# A nanobody against high-potential iron-sulfur protein

The target is high-potential iron-sulfur protein from Gammaproteobacteria.

Target sequence: MHLSAAAVAGLVVVPSREAKSQDMPMLAESDPVAQSLKYTHDANAVDPASRANPAAEQNCSNCALIQGDEGATWRPCQIFPGKLVNNNGWCAVWAPKA

Starting nanobody, numbered sequentially along the chain: QVQLVESGGGLVQAGASLRLSCAASGSSGELYIIYGGWYRQAPGKQRELVAAIKSDRGKANYADSVKGRFTISRDRAKNMVYLQMNSLKPEDTAVYYCNFVFMFYGLPSKSWGQGTQVTVSS

The predicted pose of the binder on its target:
């Protein structure tokens, strides 16, 4: 009897980039991209003059680029793929919802 | 690195149409527009959003004052965003600015154009 050993190659399941937002790490304020965009977890720490065009209470919760559940504290953002931003945060590429 | 240039402004009479264009200069192969917005600022007033379009399904949104008269659109191949302005009114008189949020060689950025004047006479 010929014995064939079938090696079962493990299927490496690559999760989709948007499959589980709860598994994604929080964006660190020290992250180099976050620093280049002046990201902060708390929009209230930002000089109001930096949030003047348009003049509004700018934060991630009212940004056009925010994703995920409106009720969540940490949400995905188009600008920071693979990371969660604070719903009350801000960054320099904030854009208003129309 | 990436500069935005508005064009298409001018002096027109009420009821006329204008089409504004916003072009992004730079390598088109490495530029990806995420958000395109048109804003306006009249003398003595704050800059206000007029219309915006996002790359994910191209959903367009408008200020109430321009709904039904203005249409925002994009040409992804040319990295351009347009604002078709129909039935213009004197209160539409302003400097119009475009604003892009975009990825450039994988790095996020935001740029403003220098503005184009639109003047609508009664």
């Amino acid at each position: 009897m010929h014995l064939s050993a079938a090696a079962v190659a493990g299927l490496v399941v690559v999760p989709s980039r948007e499959a589980k937002s709860q598994d994604m790490p929080m964006l660190a304020e020290s992250d180099p991209v976050a620093q280049s965009l002046k990201y902060t977890h708390d929009a209230n720490a930002v000089d109001p003059a930096s949030r003047a065009n348009p003049a509004a209470e700018q934060n991630c919760s009212n940004c056009a680029l925010i994703q995920g559940d409106e009720g969540a504290t940490w949400r995905p953002c188009q600008i920071f793929p693979g990371k969660l931003v604070n719903n009350n945060g801000w960054c320099a590429v904030w854009a208003p919802k129309a | 690195q990436v500069q935005l240039v508005e064009s298409g402004g001018g002096l027109v009479q009420a009821g006329a149409s204008l089409r504004l264009s916003c072009a992004a200069s730079g390598s088109s192969g490495e530029l990806y527009i995420i958000y395109g917005g048109w804003y306006r600022q009249a003398p003595g007033k704050q800059r206000e959003l007029v219309a915006a379009i996002k790359s994910d399904r191209g959903k367009a949104n408008y200020a109430d004052s321009v709904k039904g008269r203005f249409t925002i659109s994009r040409d992804r191949a040319k990295n351009m965003v347009y604002l078709q302005m129909n039935s213009l009114k004197p209160e539409d008189t302003a400097v119009y600015y475009c604003n892009f949020v975009f990825m450039f060689y994988g790095l996020p950025s935001k740029s403003w154009g220098q503005g184009t004047q639109v003047t609508v006479s009664s």

However plausible they seem, the structures and binding effects described here are all computed, not measured.

## 1. Tyr35Met

Replacing Tyr35 in the binder's CDR1 with methionine is predicted to destabilize the complex. Tyrosine rests against target Ala64 and Ala95 and forms a hydrogen bond to the backbone of target Pro96. Methionine keeps the alanine contacts, but it has neither a ring nor a side-chain hydrogen-bond donor, which probably explains the loss. The starting design remains the baseline.

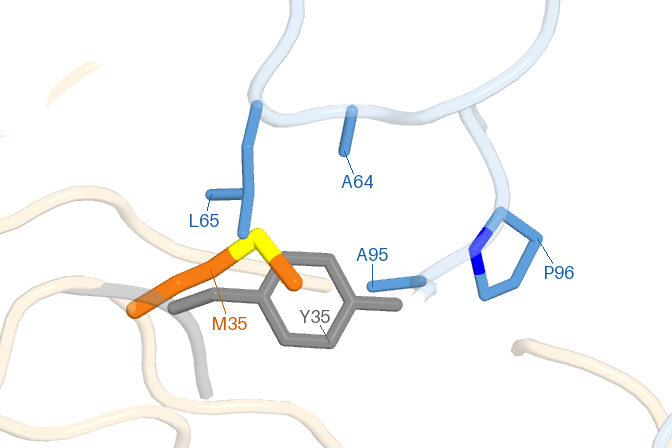
Tyr35Met beside target Ala64, Leu65, Ala95 and Pro96, with the old side chain gray, the new one orange and target residues blue. Here and below, any dashes link polar atoms that lie close in one sampled model; the discussion ignores those that don't recur across predictions.

## 2. Ile34Thr

With Ile34Thr, also in CDR1, computed binding goes down. Both side chains lie against target Gln78, but threonine is smaller and more polar and may cover it less effectively. Elsewhere, the binder's framework residue Tyr39 loses contact with target Pro54. Isoleucine stays.

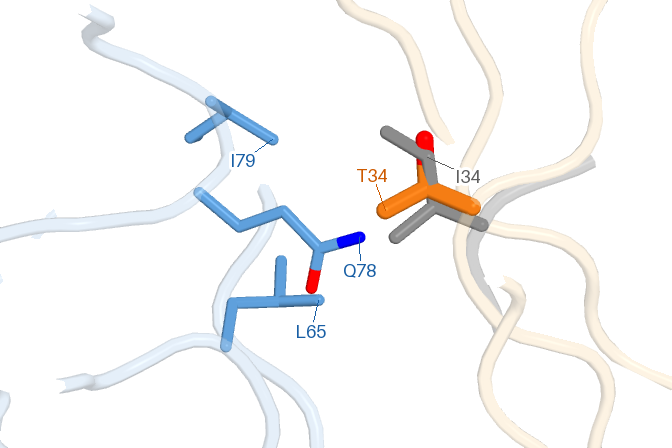
Ile34Thr with target Leu65, Gln78 and Ile79.

## 3. Val101Leu

The CDR3 replacement Val101Leu is expected to give a much weaker binder and is dropped. Leucine meets the same target residues as valine, Leu65 and Val93, so the contacts alone do not explain the result. This nonpolar site may be sensitive to shape, since leucine is longer and branches farther from the backbone.

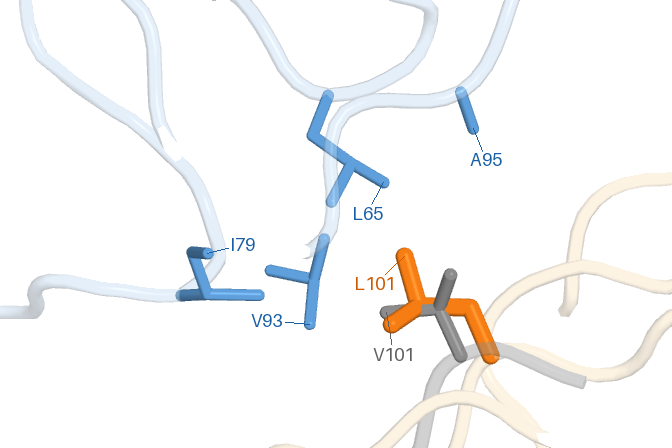
Val101Leu with target Leu65, Ile79, Val93 and Ala95.

## 4. Lys54Gly

Computed binding falls when Lys54 in CDR2 becomes glycine. The lysine's hydrogen bond to the backbone of target Ala64 disappears, although binder Ser55 gains one to target Gln78. The cost need not come from the lost bond: glycine also removes the whole side chain and may loosen the loop. The baseline is unchanged.

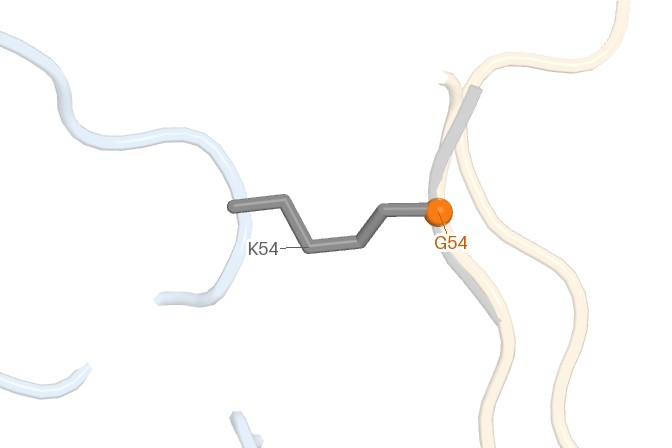
Lys54Gly, with the old binder laid onto the new pose and no target residue close enough to be drawn.

## 5. Ala52Leu

Ala52Leu, in the binder's CDR2, is predicted to destabilize the complex. Alanine has no lasting contact with the target, whereas leucine reaches target Lys97 and Ala98. However, binder Tyr35 loses its hydrogen bond to the target's Pro96 backbone. The added bulk seems to disturb an existing interaction by more than it contributes, and alanine is retained.

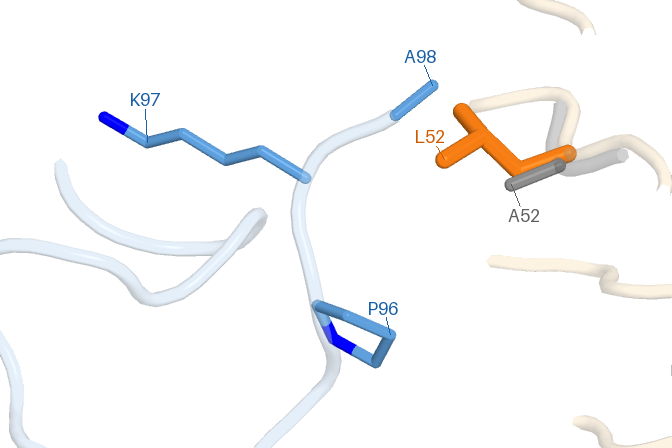
Ala52Leu with target Pro96, Lys97 and Ala98.

## 6. Tyr35Phe

The candidate carrying Tyr35Phe is expected to be a weaker binder than the baseline and is set aside. Phenylalanine still lies against target Ala64 and Ala95, but without the hydroxyl it cannot bond to the target's Pro96 backbone. Binder Tyr39 also parts from target Pro54. The comparison suggests that an aromatic ring alone is not enough at this position.

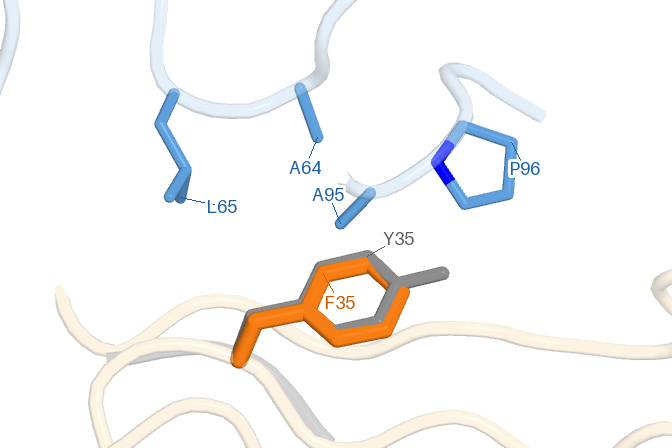
Tyr35Phe with target Ala64, Leu65, Ala95 and Pro96.

## 7. Pro108Met

Putting methionine in place of Pro108 in CDR3 lowers computed binding. Proline sits on a hydrophobic patch formed by target Val33, Leu37 and Ile79. Methionine keeps the latter two but trades Val33 for Val93, while binder Tyr39 loses target Pro54. A compact ring that restrains the loop probably suits this patch better than a flexible chain. Proline stays.

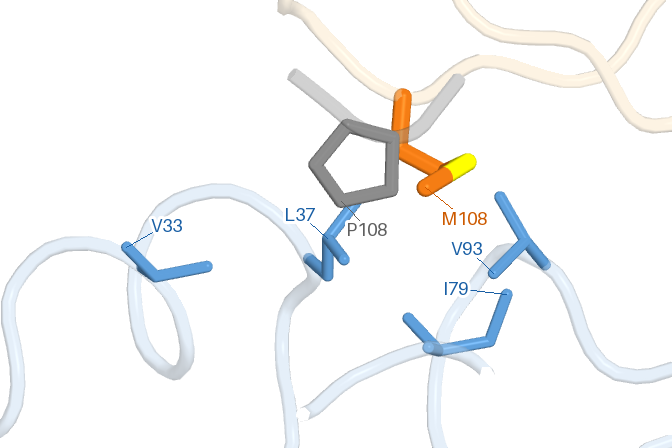
Pro108Met with target Val33, Leu37, Ile79 and Val93.

## 8. Tyr35Arg

Tyr35Arg is predicted to destabilize the complex and is not kept. Arginine preserves the contacts with target Ala64 and Ala95 and the hydrogen bond to the Pro96 backbone, and it even reaches target Leu65. Yet binder Tyr39 loses target Pro54, and binder Val101 loses target Val93. A donor alone appears insufficient, perhaps because a flexible, charged side chain sits poorly on this nonpolar surface.

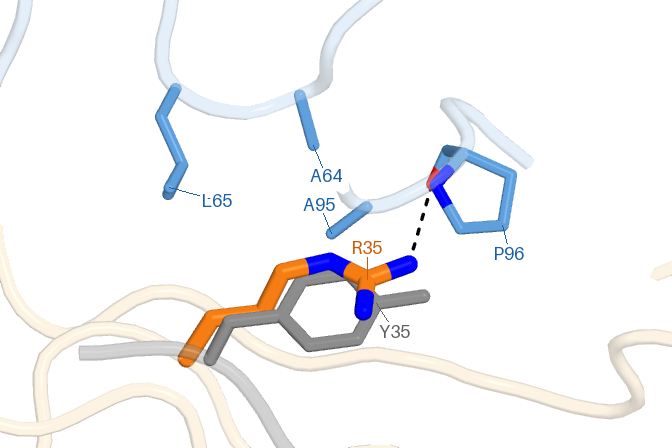
Tyr35Arg with target Ala64, Leu65, Ala95 and Pro96.

## 9. Ser109Trp

Exchanging Ser109 in CDR3 for tryptophan is expected to make a weaker binder. Serine only grazes target Val93, and the much larger tryptophan does no more. The extra bulk finds no new partner, but the contacts do not show why it carries a cost. The baseline keeps serine.

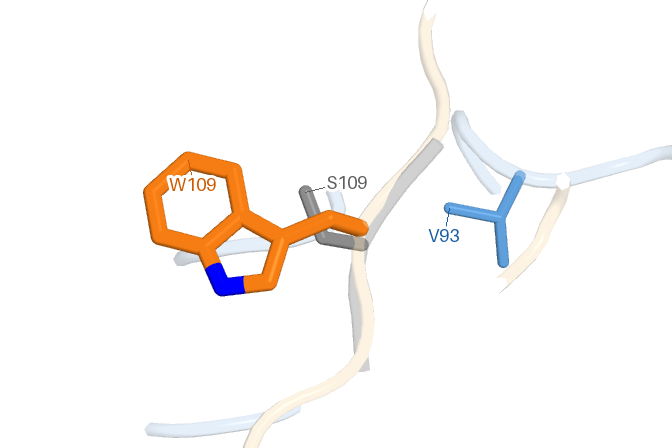
Ser109Trp with target Val93.

## 10. Val101Asp

With Val101Asp in CDR3, computed binding goes down sharply, and the candidate is discarded. It cannot be placed reliably on the target, so its contacts are unknown. The original valine nestles against target Leu65 and Val93. A carboxylate there would probably have to shed its water without finding a polar partner in return.

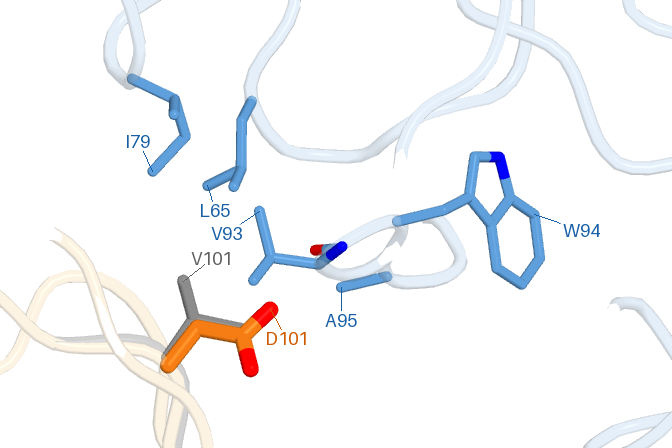
Val101Asp laid onto the earlier design's pose, with target Leu65, Ile79, Val93, Trp94 and Ala95.

## 11. Lys54His

Histidine in place of the binder's Lys54 is predicted to destabilize the complex. It forms a hydrogen bond to target Gln78 instead of the Ala64 backbone. Meanwhile binder Tyr39 loses target Pro54, and binder Val101 loses target Val93. The new bond may come with a small shift that spoils the fit elsewhere. Lysine remains.

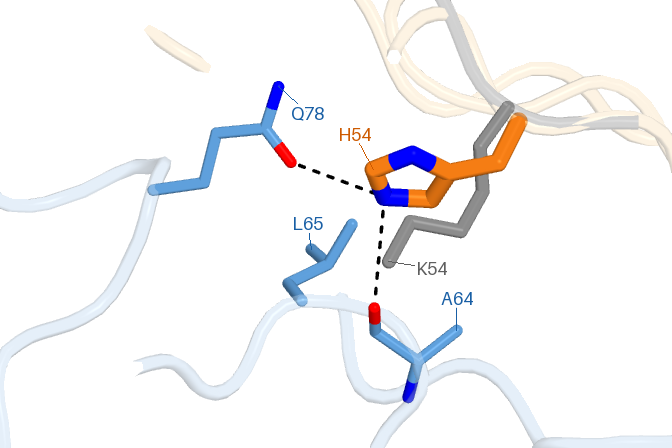
Lys54His with target Ala64, Leu65 and Gln78.

## 12. Asp56Glu

Asp56Glu, in CDR2, leaves computed binding essentially unchanged. Aspartate does not consistently reach the target, and the longer glutamate merely brushes target Gln78. Keeping the same charge at the edge of the interface apparently makes little difference, and the starting design remains the baseline.

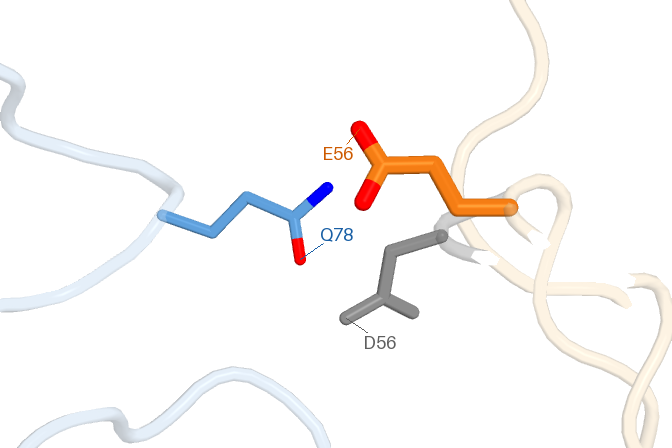
Asp56Glu with target Gln78.

## 13. Tyr35Trp

Replacing the binder's Tyr35 with tryptophan is predicted to stabilize the complex. Tryptophan gives up target Ala64, keeps Ala95, and now lies against Pro96 while retaining the hydrogen bond to its backbone. The gain comes even though binder Lys110 loses its bond to the target's Ala92 backbone.

Like tyrosine, tryptophan combines an aromatic surface with a donor, a pairing that methionine, phenylalanine and arginine lack. Its broader rings probably cover the proline better. This candidate becomes the baseline.

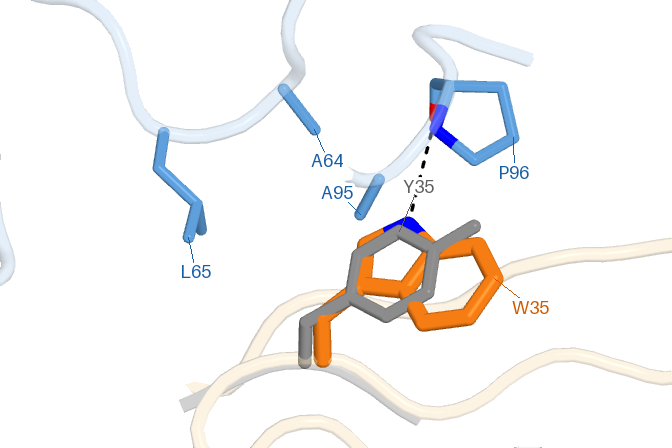
Tyr35Trp with target Ala64, Leu65, Ala95 and Pro96.

## 14. Lys110Gln

Lys110Gln, in CDR3, is expected to give a weaker binder than the Trp35 baseline. Lysine lays its chain against target Val93 and donates a hydrogen bond to the target's Trp94 backbone. Glutamine loses both and bonds to the Ala92 backbone instead. The shorter, neutral side chain seems unable to serve both roles, so lysine stays.

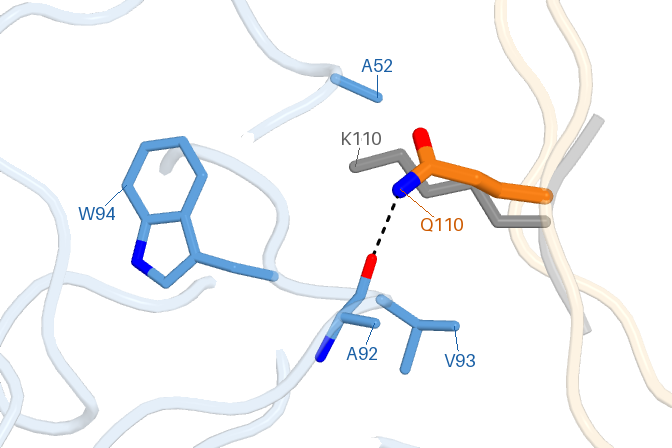
Lys110Gln with target Ala52, Ala92, Val93 and Trp94.

## 15. Pro108Glu

The CDR3 replacement Pro108Glu is predicted to destabilize the complex severely and is dropped. No trustworthy binding arrangement emerges for this candidate. Glutamate would bring a charge to the hydrophobic patch of target Val33, Leu37 and Ile79, and it would also remove proline's restraint on the loop. Either change could contribute.

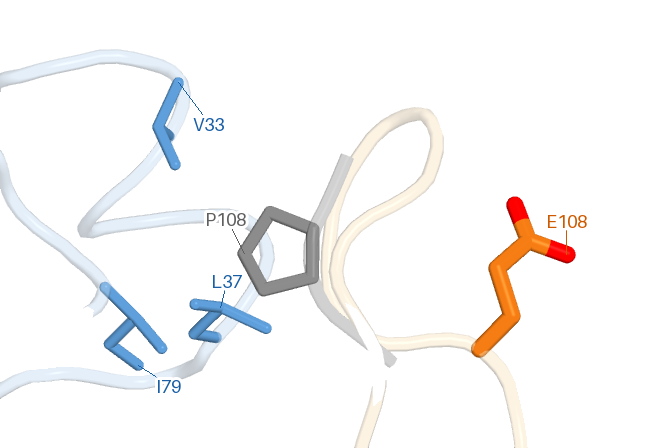
Pro108Glu laid onto the earlier design's pose, with target Val33, Leu37 and Ile79.

## 16. Lys54Leu

Computed binding holds about level when the binder's Lys54 becomes leucine. The hydrogen bond to the target's Ala64 backbone is gone, and leucine makes only glancing contact with target Ala64, Leu65 and Gln78. That bond therefore looks dispensable, at least in this baseline. Given the results for glycine and histidine, a largely aliphatic side chain may matter more. The replacement is not adopted.

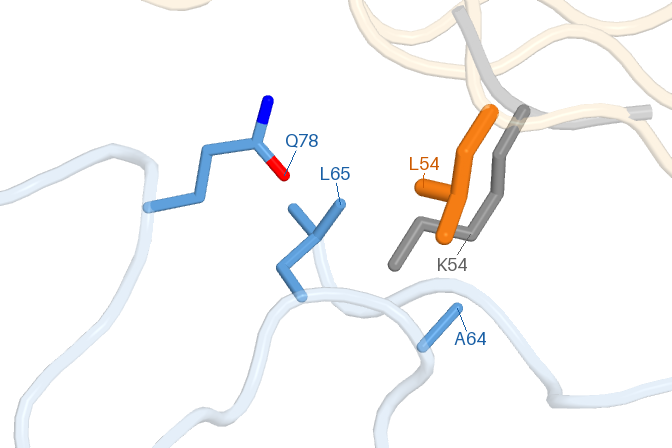
Lys54Leu with target Ala64, Leu65 and Gln78.

## 17. Lys110Glu

Reversing the charge in CDR3 with Lys110Glu lowers computed binding. Glutamate keeps contact with target Val93 but loses the hydrogen bond to the Trp94 backbone, as expected of a side chain that cannot donate to a carbonyl. Binder Trp35 also gains target Leu65 while losing its own bond to the Pro96 backbone. The lost bonds plausibly outweigh the added contact, and the baseline stands.

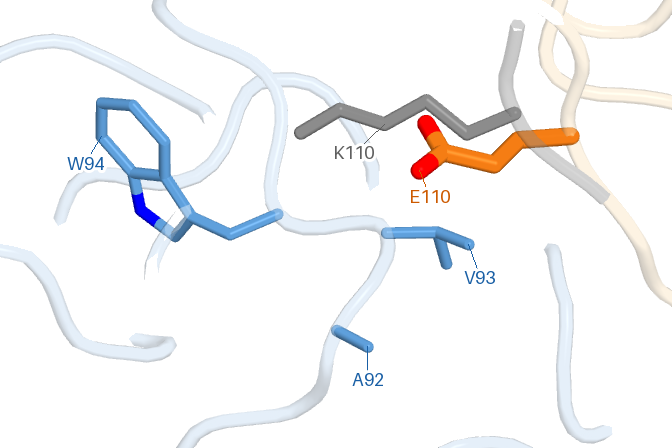
Lys110Glu with target Ala92, Val93 and Trp94.

## 18. Met103Phe

The candidate with Met103Phe in CDR3 is expected to be a stronger binder. Methionine makes no persistent contact with the target, whereas phenylalanine settles against target Ile79. Binder Ile34 and Val101 also gain contact with target Leu65, and binder Lys110 recovers its hydrogen bond to the Ala92 backbone. The rigid ring appears to extend the hydrophobic interface and help seat its neighbors. The baseline now carries both Trp35 and Phe103.

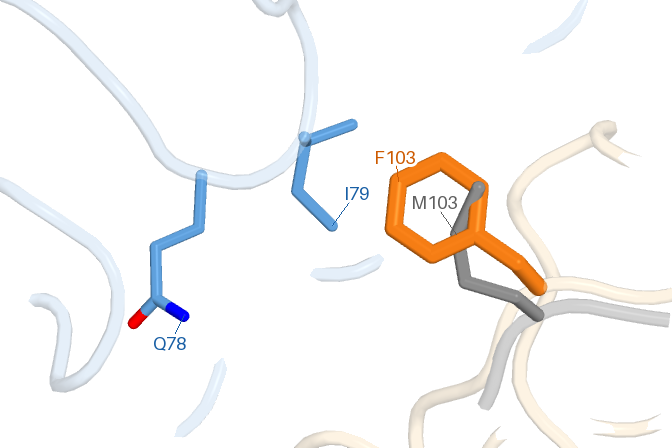
Met103Phe with target Gln78 and Ile79.

## 19. Val101Thr

With Val101Thr in CDR3, computed binding goes down. Threonine resembles valine in shape but has a hydroxyl in place of a methyl group. It keeps target Leu65 and loses Val93, while binder Tyr39 loses target Pro96 and binder Lys110 loses its bond to the Ala92 backbone. Together with leucine and aspartate, this suggests that the site needs both valine's shape and its nonpolar character. Valine stays.

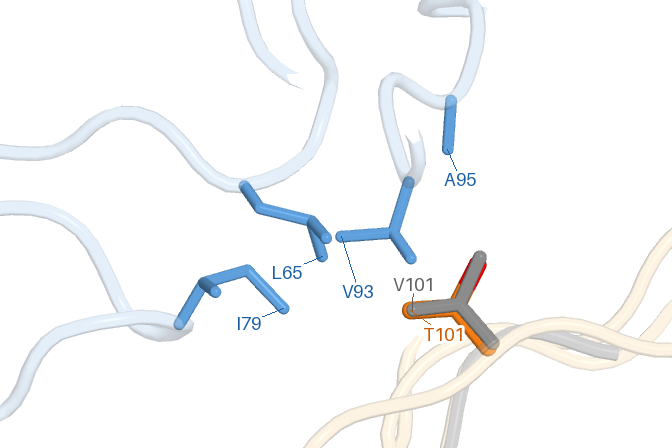
Val101Thr with target Leu65, Ile79, Val93 and Ala95.

## The resulting design

The best design combines Tyr35Trp and Met103Phe. It is expected to be a much stronger binder than the starting nanobody, and its interface is modelled with confidence.

Final sequence: QVQLVESGGGLVQAGASLRLSCAASGSSGELYIIWGGWYRQAPGKQRELVAAIKSDRGKANYADSVKGRFTISRDRAKNMVYLQMNSLKPEDTAVYYCNFVFFFYGLPSKSWGQGTQVTVSS

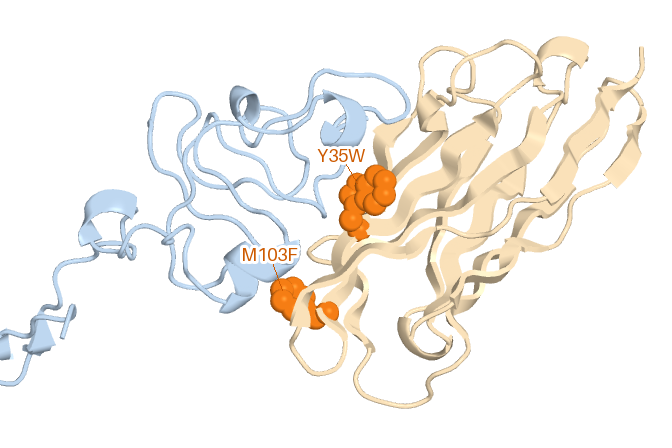
The whole final complex, with the target pale blue, the binder pale orange and the side chains that differ from the start as orange spheres.

## What this target wants from a binder

The predictions favor close-fitting nonpolar contacts, supported by hydrogen bonds to the target's backbone. Binder position 35 does best with an aromatic side chain that is also a donor, and tryptophan provides this at target Ala95 and Pro96. In CDR3, the preferred residues are a compact valine at 101 against target Leu65 and Val93, phenylalanine at 103 against Ile79, and proline at 108 against Val33, Leu37 and Ile79. Lysine is favored at 110, where it lies along target Val93 and bonds to the backbone of Ala92 and Trp94.

Around this core, binder position 34 prefers isoleucine to threonine, position 54 accepts lysine or leucine, and position 56 tolerates either acidic residue. Binder Tyr39, Leu49 and Asn61 cover target Pro96 and Ala98, although their preferences are untested.

The largest predicted penalties come from a negative charge at binder position 101 or 108 and from leucine at 101. The predictions also argue against a polar group at 101, shorter neutral or acidic residues at 110, glycine or histidine at 54, and added bulk at 52 or 109. A new contact is no assurance of a gain, especially when it displaces an existing one.